A phenylalanine on a loop of the target, a DUF3081 domain-containing protein from Gammaproteobacteria, marks this site, with several side chains of a 94-residue minibinder gathered around it. Nothing here has been measured: structures and outcomes alike are computed predictions.

The target sequence is: MIDVVNIKTALNAFHVIREKGEKTSTGYVYKGITADTDFDGYTIYLKADYVTLTIYFHNKFDVDYANMKELTMFLEKLLSITKS

The binder starts as: DRIIAALERRLARVERGEFSQEMVASHNDDPDLAGLMTVRLEERPGFYRLIVRRRDEDGEEEDFYAILDAPDLAELRLRFASFLRRVLADERAR

Predicted complex (target, then binder):
């Protein structure tokens, strides 16, 4: 299950969202995904309505999701964002 | 450990107030620092941005990792110092 998360894809999507997205009070938003960080950028968040992916240094991550369908849709969206 | 020592020296310089395009460029010239991550400082309209790219252990791909934004270099320096402290702590725990 966790093996389906591709951190390189997620980090590439994070960059695209920060470059193309609209800045809001809660982060940058692009195509329905919010990219946010803590104070110093060490912890990265990628958020949708029912999924939160948290990324740390050295490829550590945590994912919180409502169900497998929501996670799959989220990951497909991240990949789609990297191709735009 | 050469990477830990390099991080300690870099953090000490940043904590002393050394934060400029020259300091950022010198980071990437140190193979012990650049082997772990590279940094790039951008001046944008109304703010500064520091971009951190992480290298994997094989050195084949440079992942984007962090983007630190601040209204001025003084604030960006503080955020980068905090970032380095956390990277250093993580390296010491490995």
């Amino acid at each position: 299950m966790i093996d389906v998360v591709n951190i390189k894809t997620a980090l590439n999507a994070f960059h695209v969202i920060r470059e193309k997205g609209e800045k809001t009070s809660t982060g940058y938003v692009y195509k329905g995904i919010t990219a946010d960080t803590d104070f110093d950028g060490y912890t990265i968040y990628l958020k949708a309505d029912y999924v939160t992916l948290t990324i740390y240094f050295h490829n550590k991550f945590d994912v919180d999701y409502a169900n497998m369908k929501e996670l799959t849709m989220f990951l497909e969206k991240l990949l789609s964002i990297t191709k735009s | 450990d050469r990477i830990i020592a390099a991080l300690e020296r870099r953090l000490a310089r940043v904590e002393r107030g050394e934060f400029s395009q020259e300091m950022v460029a010198s980071h990437n010239d140190d193979p012990d620092l650049a082997g772990l991550m590279t940094v790039r400082l951008e001046e944008r309209p109304g703010f500064y941005r520091l971009i951190v790219r992480r290298r994997d252990e094989d050195g084949e791909e440079e992942d984007f990792y962090a983007i630190l934004d601040a209204p001025d270099l003084a604030e960006l320096r503080l955020r980068f110092a905090s970032f380095l402290r956390r990277v250093l702590a993580d390296e010491r725990a490995r």

That phenylalanine is target Phe57, surrounded by binder Leu36, Met37, Arg54, Phe83 and Val87. The binder's fourth helix lies along an acidic and aromatic target loop running from Asp38 to Tyr42, while its third strand meets a target helix bearing Leu11, Phe14 and Arg18. Each variant adds mutations to the working design, meaning the best binder so far.

Glycine in place of Arg86, with glutamine in place of Arg94, is predicted to weaken binding severely. Arg86 forms salt bridges with target Asp38 and Asp40 and rests against Tyr42, whereas Arg94 only grazes target His58. The variant has no reliable placement. Losing that charge pairing, and putting flexible glycine in a helix, seems the likelier cause.

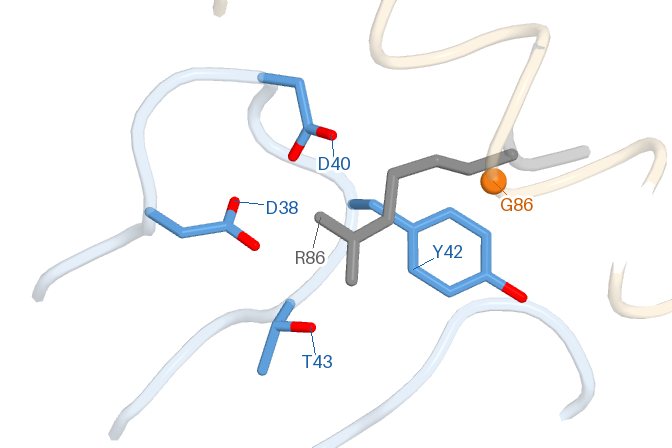
Glycine in place of Arg86, with the old side chain gray, the new residue orange, and target Asp38, Asp40, Tyr42 and Thr43 blue. Dashes in these pictures mark polar contacts in a single prediction; only those that persist from model to model count as bonds in the text.

With aspartate in place of Glu61 and threonine in place of Ile67, predicted binding is essentially unchanged. Ile67 lies against target Phe14 and Arg18, which the smaller threonine merely brushes, and position 61 goes from no stable contact to a faint one with target Lys8. The isoleucine's packing appears dispensable, but the starting design stays.

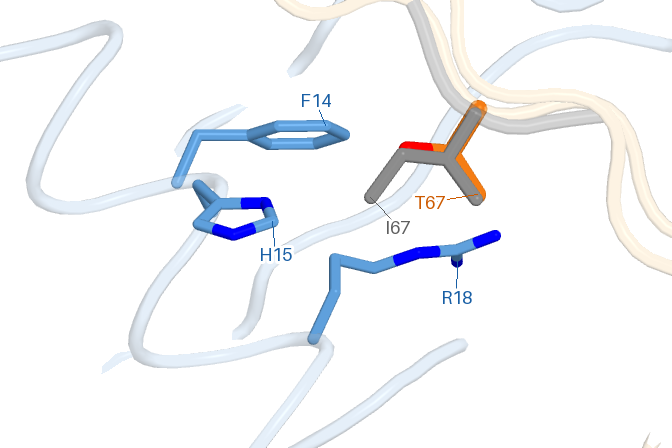
Threonine in place of Ile67, beside target Phe14, His15 and Arg18.

Glutamate in place of Asp63 and isoleucine in place of Arg86 sharply reduce predicted binding. Asp63 only skims target Leu11 and Asn59, so suspicion falls on position 86, where isoleucine cannot pair with the target's aspartates. As with glycine there, no convincing complex emerges.

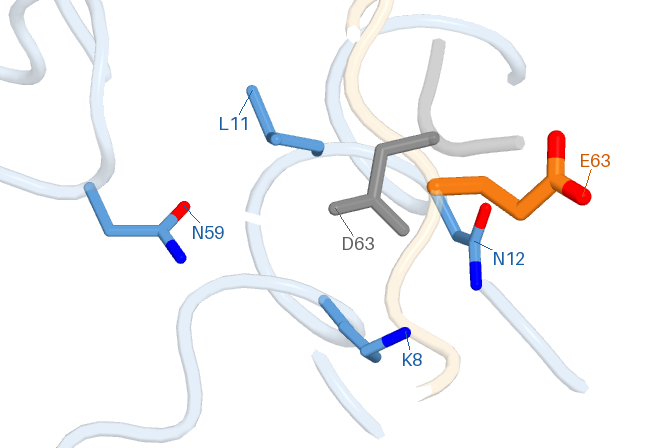
Glutamate in place of Asp63, overlaid on the earlier pose near target Lys8, Leu11, Asn12 and Asn59.

Methionine in place of Phe83, together with glutamine in place of Glu91, is predicted to weaken binding. The phenylalanine ring spans target Asp40, Gly41, Tyr42 and Phe57, while the slender methionine reaches only Asp40 and Phe57. Position 91 loses its hydrogen bond to target His58, and binder Leu36 comes off target Phe57. Either mutation could contribute.

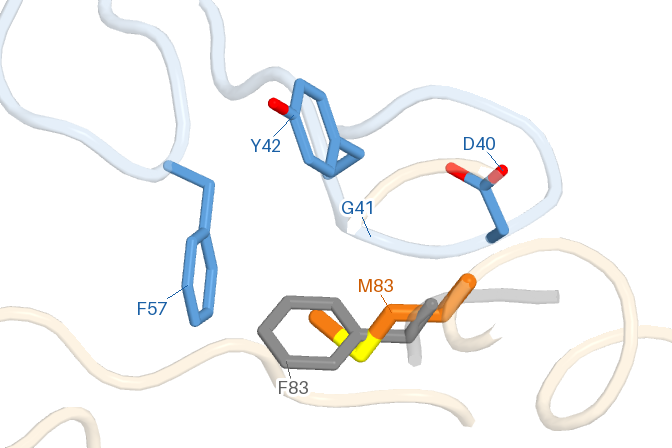
Methionine in place of Phe83, among target Asp40, Gly41, Tyr42 and Phe57.

With glutamine in place of Glu61 and threonine in place of Asp63, predicted binding is improved. Neither acid had much hold on the target, but Gln61 now hydrogen-bonds to target Lys8 and Thr63 leans on the same lysine. These contacts plausibly outweigh the lost packing of binder Asp90 against target His58. Both mutations enter the working design.

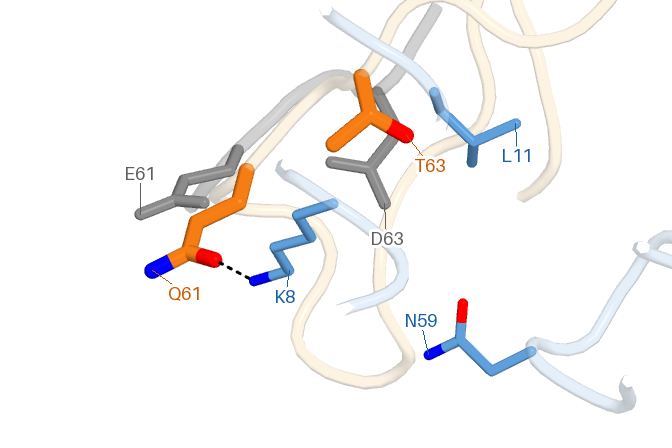
Glutamine in place of Glu61 and threonine in place of Asp63, with target Lys8, Leu11 and Asn59.

Valine in place of Leu36 and asparagine in place of Ser82 greatly reduce predicted binding. Valine still reaches target Phe57, as leucine did. Ser82, however, fits against target Phe39 and Asp40 and hydrogen-bonds to the latter, and asparagine keeps only the packing against Asp40. A short hydroxyl side chain probably suits this close approach better than an amide.

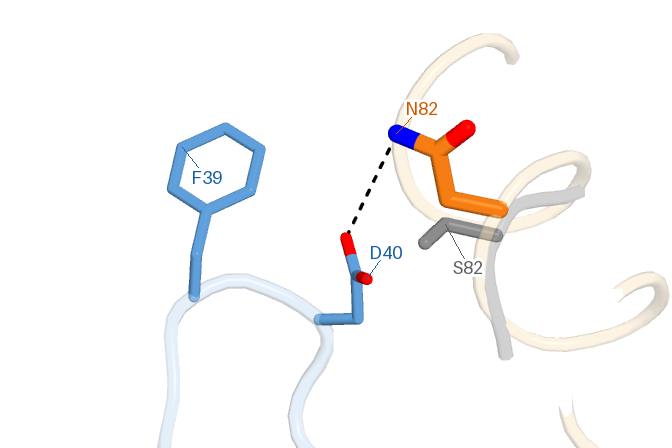
Asparagine in place of Ser82, next to target Phe39 and Asp40.

Alanine in place of Ile67, with valine in place of Leu68, is predicted to strengthen binding. Position 67 trades packing against target Phe14 and Arg18 for a backbone hydrogen bond to Arg18, and position 68 eases off target Asp40. Binder Phe64 leaves target His15 and gains Ile55 and Tyr56, suggesting that smaller side chains let the strand settle differently. Both mutations are kept.

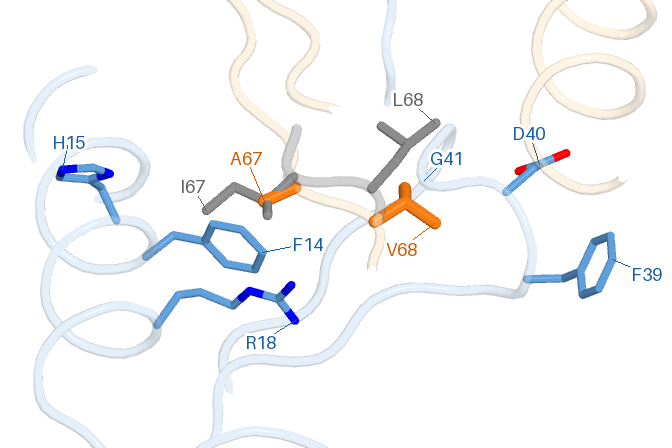
Alanine in place of Ile67 and valine in place of Leu68, with target Phe14, Arg18, Phe39 and Asp40.

With leucine in place of Thr38 and tyrosine in place of Phe64, predicted binding is reduced. Position 38 makes no lasting contact either way. Phe64 nestles among target Tyr42, Ile55, Tyr56 and Phe57; tyrosine keeps most of that and adds hydrogen bonds to the target backbone from Gly41 to Thr43. The contacts do not explain the loss, though burying a hydroxyl may carry a cost.

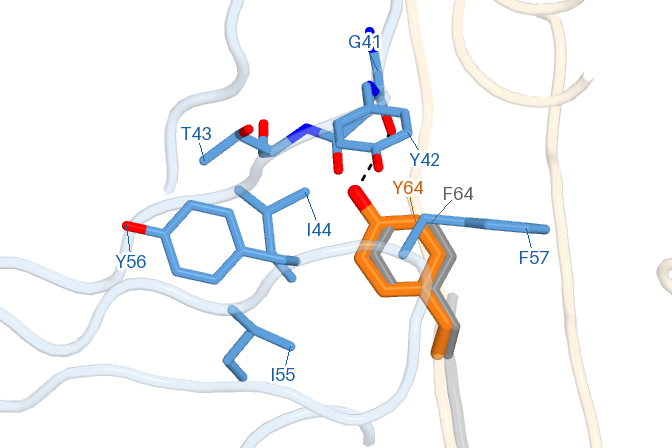
Tyrosine in place of Phe64, amid target Gly41 to Ile44 and Ile55 to Phe57.

Valine in place of Tyr65 and glutamine in place of Ala67 are predicted to weaken binding. Tyr65 covers target Leu11, Phe14 and His15 and hydrogen-bonds to the histidine, while valine scarcely reaches Leu11 and Ile44. Gln67 lies against target Arg18 without alanine's backbone hydrogen bond. Both changes probably loosen the hold on the target helix.

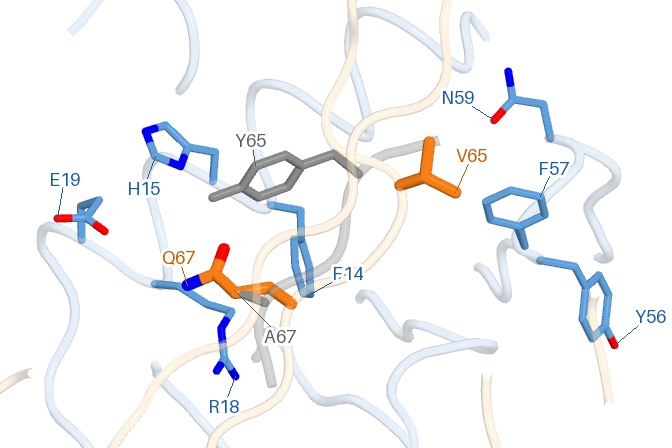
Valine in place of Tyr65 and glutamine in place of Ala67, with target Phe14, His15, Arg18 and Glu19.

Tyrosine in place of Asp69, alongside leucine in place of Phe83, reduces predicted binding drastically. Asp69 had a salt bridge to target Arg18 and a hydrogen bond to Tyr28, and Phe83 spanned the target's Asp40 and Phe57 loops. The binder now sits differently, with Tyr69 against target Thr26 and Lys47 and Leu83 against target Tyr50, so the new contacts say little about local fit.

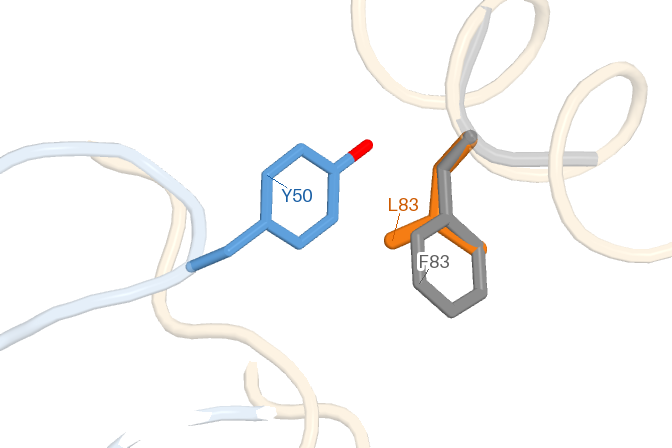
Leucine in place of Phe83 near target Tyr50, with the old binder overlaid on the new pose.

With asparagine in place of Asp69 and tyrosine in place of Phe83, predicted binding is greatly reduced. No dependable pose remains, although the changes only remove a charge facing target Arg18 and add a hydroxyl to a well-packed ring. There may be no room for that hydroxyl, but the effects cannot be separated.

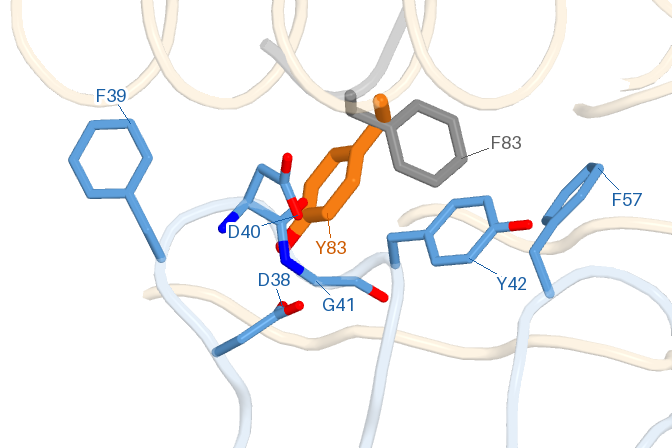
Tyrosine in place of Phe83, overlaid on the earlier pose with target Asp38 to Tyr42 and Phe57.

Methionine in place of both Glu62 and Ala67 is predicted to weaken binding. Position 62 loses its light touch on target Leu11 and Asn12. Met67 keeps the backbone hydrogen bond and adds packing against target His15, Arg18 and Glu19, but binder Phe64 abandons target Ile55, Tyr56 and Phe57 for His15. The longer side chain seems to undo the strand's earlier shift.

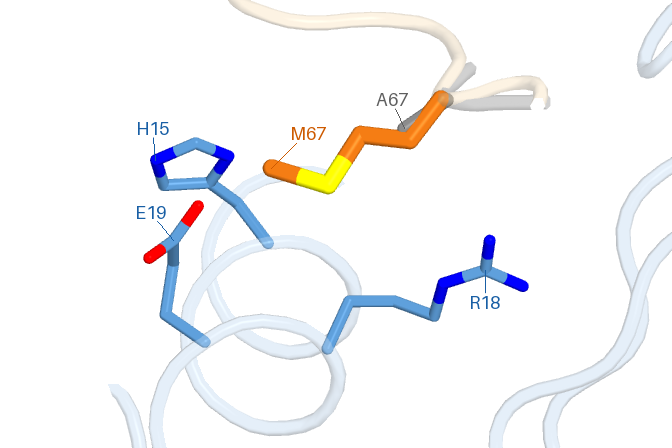
Methionine in place of Ala67, beside target His15, Arg18 and Glu19.

Tryptophan in place of Val68 and methionine in place of Phe83 bring a large reduction in predicted binding. Where valine hardly made contact, tryptophan lies on target Asp40 and Gly41 and hydrogen-bonds to the Phe39 backbone. Yet Met83 again misses target Tyr42, binder Leu36 leaves target Phe57, and binder Arg44 and Arg49 lose their salt bridges to target Glu19. The indole's gains apparently cannot compensate.

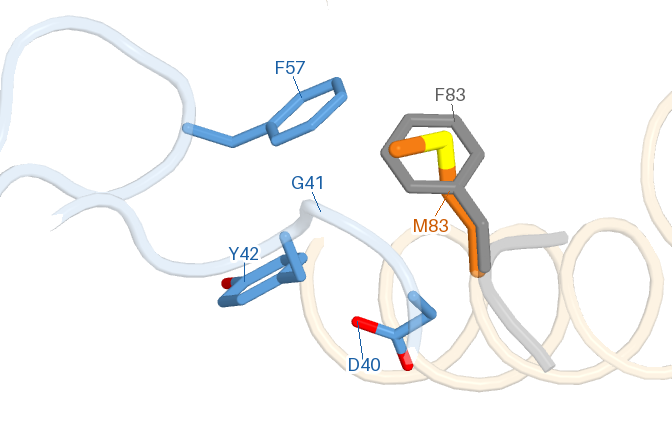
Methionine in place of Phe83, with target Asp40, Gly41, Tyr42 and Phe57.

With asparagine in place of Arg44 and proline in place of Tyr65, predicted binding is reduced. Position 44 gives up its salt bridge to target Glu19. Proline still meets target Phe14 and His15 but loses Leu11 and the hydrogen bond to His15. Lacking a backbone amide hydrogen, it may also disturb the strand.

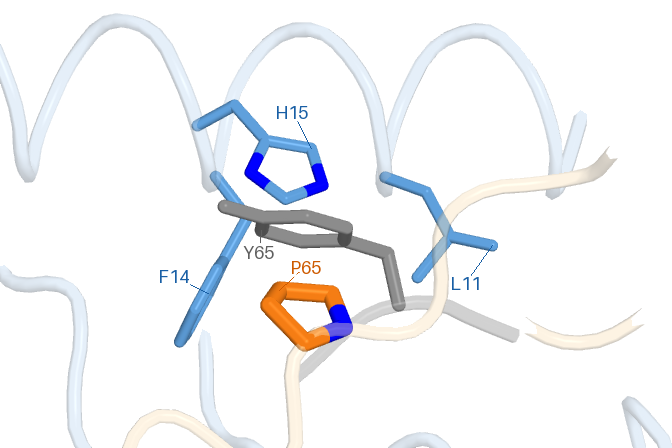
Proline in place of Tyr65, facing target Leu11, Phe14 and His15.

Lysine in place of Thr63, with valine in place of Tyr65, is predicted to weaken binding. Thr63 by now rests on target Asn59, which lysine only grazes. Valine again fails to cover the target helix, and binder Ala67 loses its hydrogen bond to target Arg18. The recurring decline when Tyr65 is replaced suggests that its ring matters.

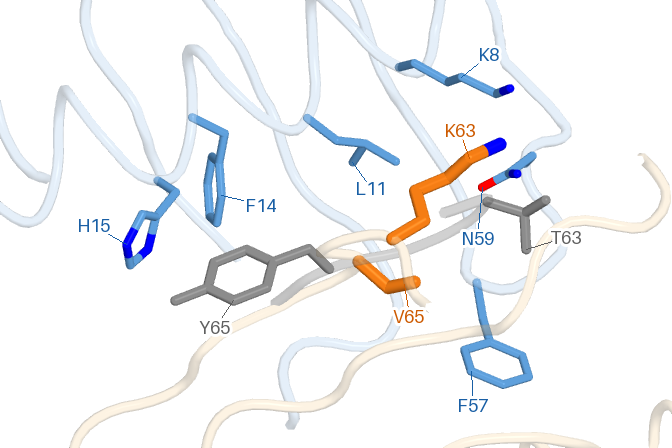
Lysine in place of Thr63 and valine in place of Tyr65, with target Lys8, Leu11, Phe14, His15 and Asn59.

Glycine in place of Ala67 and leucine in place of Arg79 reduce predicted binding steeply, leaving no trustworthy pose. Arg79 lies against target Phe39 and hydrogen-bonds to its backbone, a bond that a leucine side chain cannot make. Glycine could in principle keep alanine's backbone bond to target Arg18, but may make the strand too flexible.

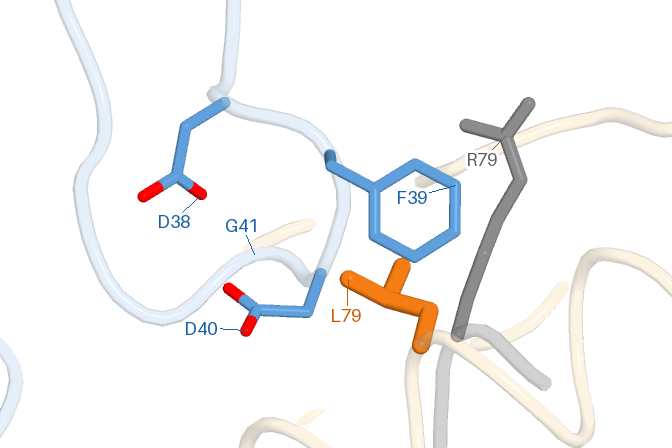
Leucine in place of Arg79, overlaid on the earlier pose beside target Asp38 to Gly41.

With valine in place of Phe47 and tyrosine in place of Arg54, predicted binding is reduced. Position 47 loses only a glancing contact with target Tyr28. Tyr54 sits against target Phe57 and His58 but lacks the arginine's hydrogen bond to His58, and binder Asp90 parts from target Tyr42. Packing alone may be a poor substitute at position 54.

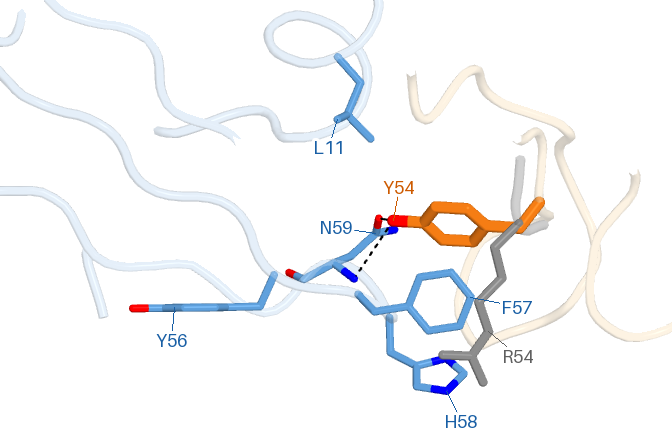
Tyrosine in place of Arg54, near target Tyr56, Phe57, His58 and Asn59.

Lysine in place of Ala66 and methionine in place of Ser82 are predicted to weaken binding severely, and the binder cannot be placed with confidence. Ala66 sits directly against target Gly41, and Ser82 against target Phe39 and Asp40. Long side chains probably crowd these spots, and methionine cannot replace serine's hydrogen bond to Asp40.

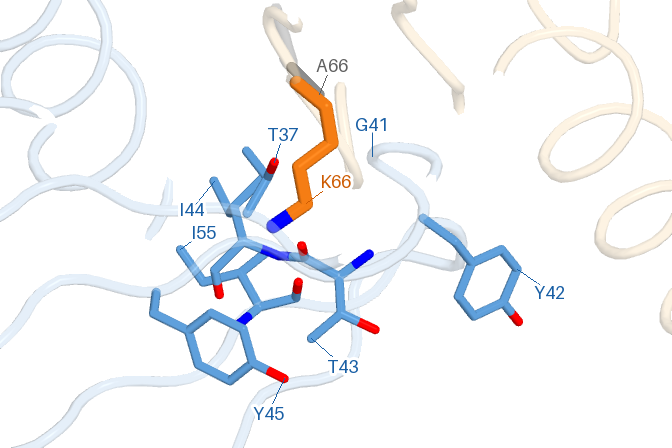
Lysine in place of Ala66, overlaid on the earlier pose with target Thr37, Gly41 to Tyr45 and Ile55.

With histidine in place of Arg44 and glutamine in place of Asp90, predicted binding is improved. Position 44 loses its salt bridge to target Glu19. Asp90 hydrogen-bonded to target Tyr42 and His58, whereas glutamine simply rests on His58. Elsewhere, binder Val52 gains target Phe57, binder Val68 gains target Asp40, and the backbone bond of binder Ala67 moves from target Arg18 to Thr37. The salt bridges of binder Arg49 and Asp69 also disappear, so the benefit may lie in this resettling; the mutated side chains' own contacts do not explain it. Both mutations are kept.

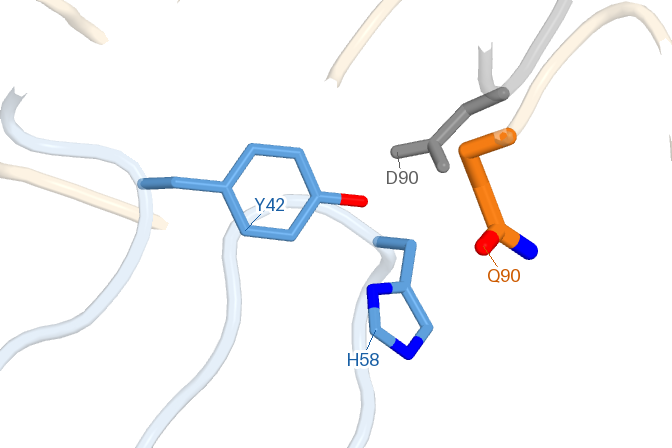
Glutamine in place of Asp90, beside target Tyr42 and His58.

This variant is the best overall, carrying His44, Gln61, Thr63, Ala67, Val68 and Gln90. Its interface is modelled with confidence, and its predicted binding is greatly improved over the start.

Its sequence is: DRIIAALERRLARVERGEFSQEMVASHNDDPDLAGLMTVRLEEHPGFYRLIVRRRDEDGEQETFYAAVDAPDLAELRLRFASFLRRVLAQERAR

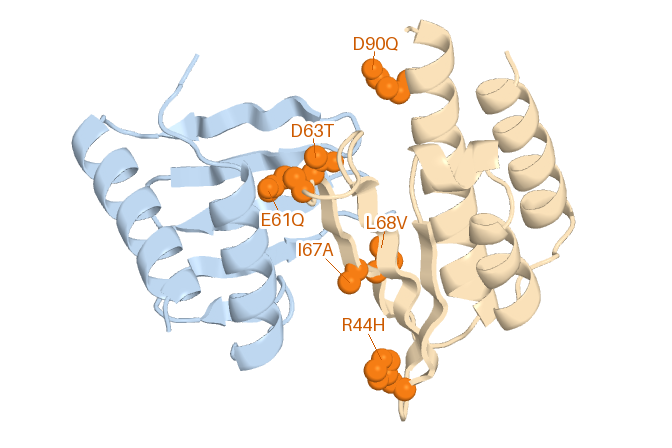
The final complex, with the target pale blue, the binder pale orange and the side chains that differ from the start as orange spheres.

Because mutations came in pairs, preferences at single positions are inferences. Against the target loop from Asp38 to Tyr42, the predictions favor a binder helix with arginine at 86 to pair with the aspartates, serine at 82 to hydrogen-bond at close range, arginine at 79 against target Phe39, and phenylalanine at 83 reaching across to target Phe57. Around Phe57 they favor hydrophobic side chains together with binder Arg54.

Along the binder's third strand, they favor phenylalanine at 64 in the hydrophobic patch by target Ile55 and Tyr56, tyrosine at 65 on the target helix, and compact alanine, alanine and valine from 66 to 68. Neutral polar residues suit binder positions 61, 63 and 90, and salt bridges to target Arg18 and Glu19 appear dispensable. The predictions argue against removing Arg86, replacing the rings at 64, 65 and 83, and adding bulk at 66 to 68 or 82, even when a larger side chain brings new contacts.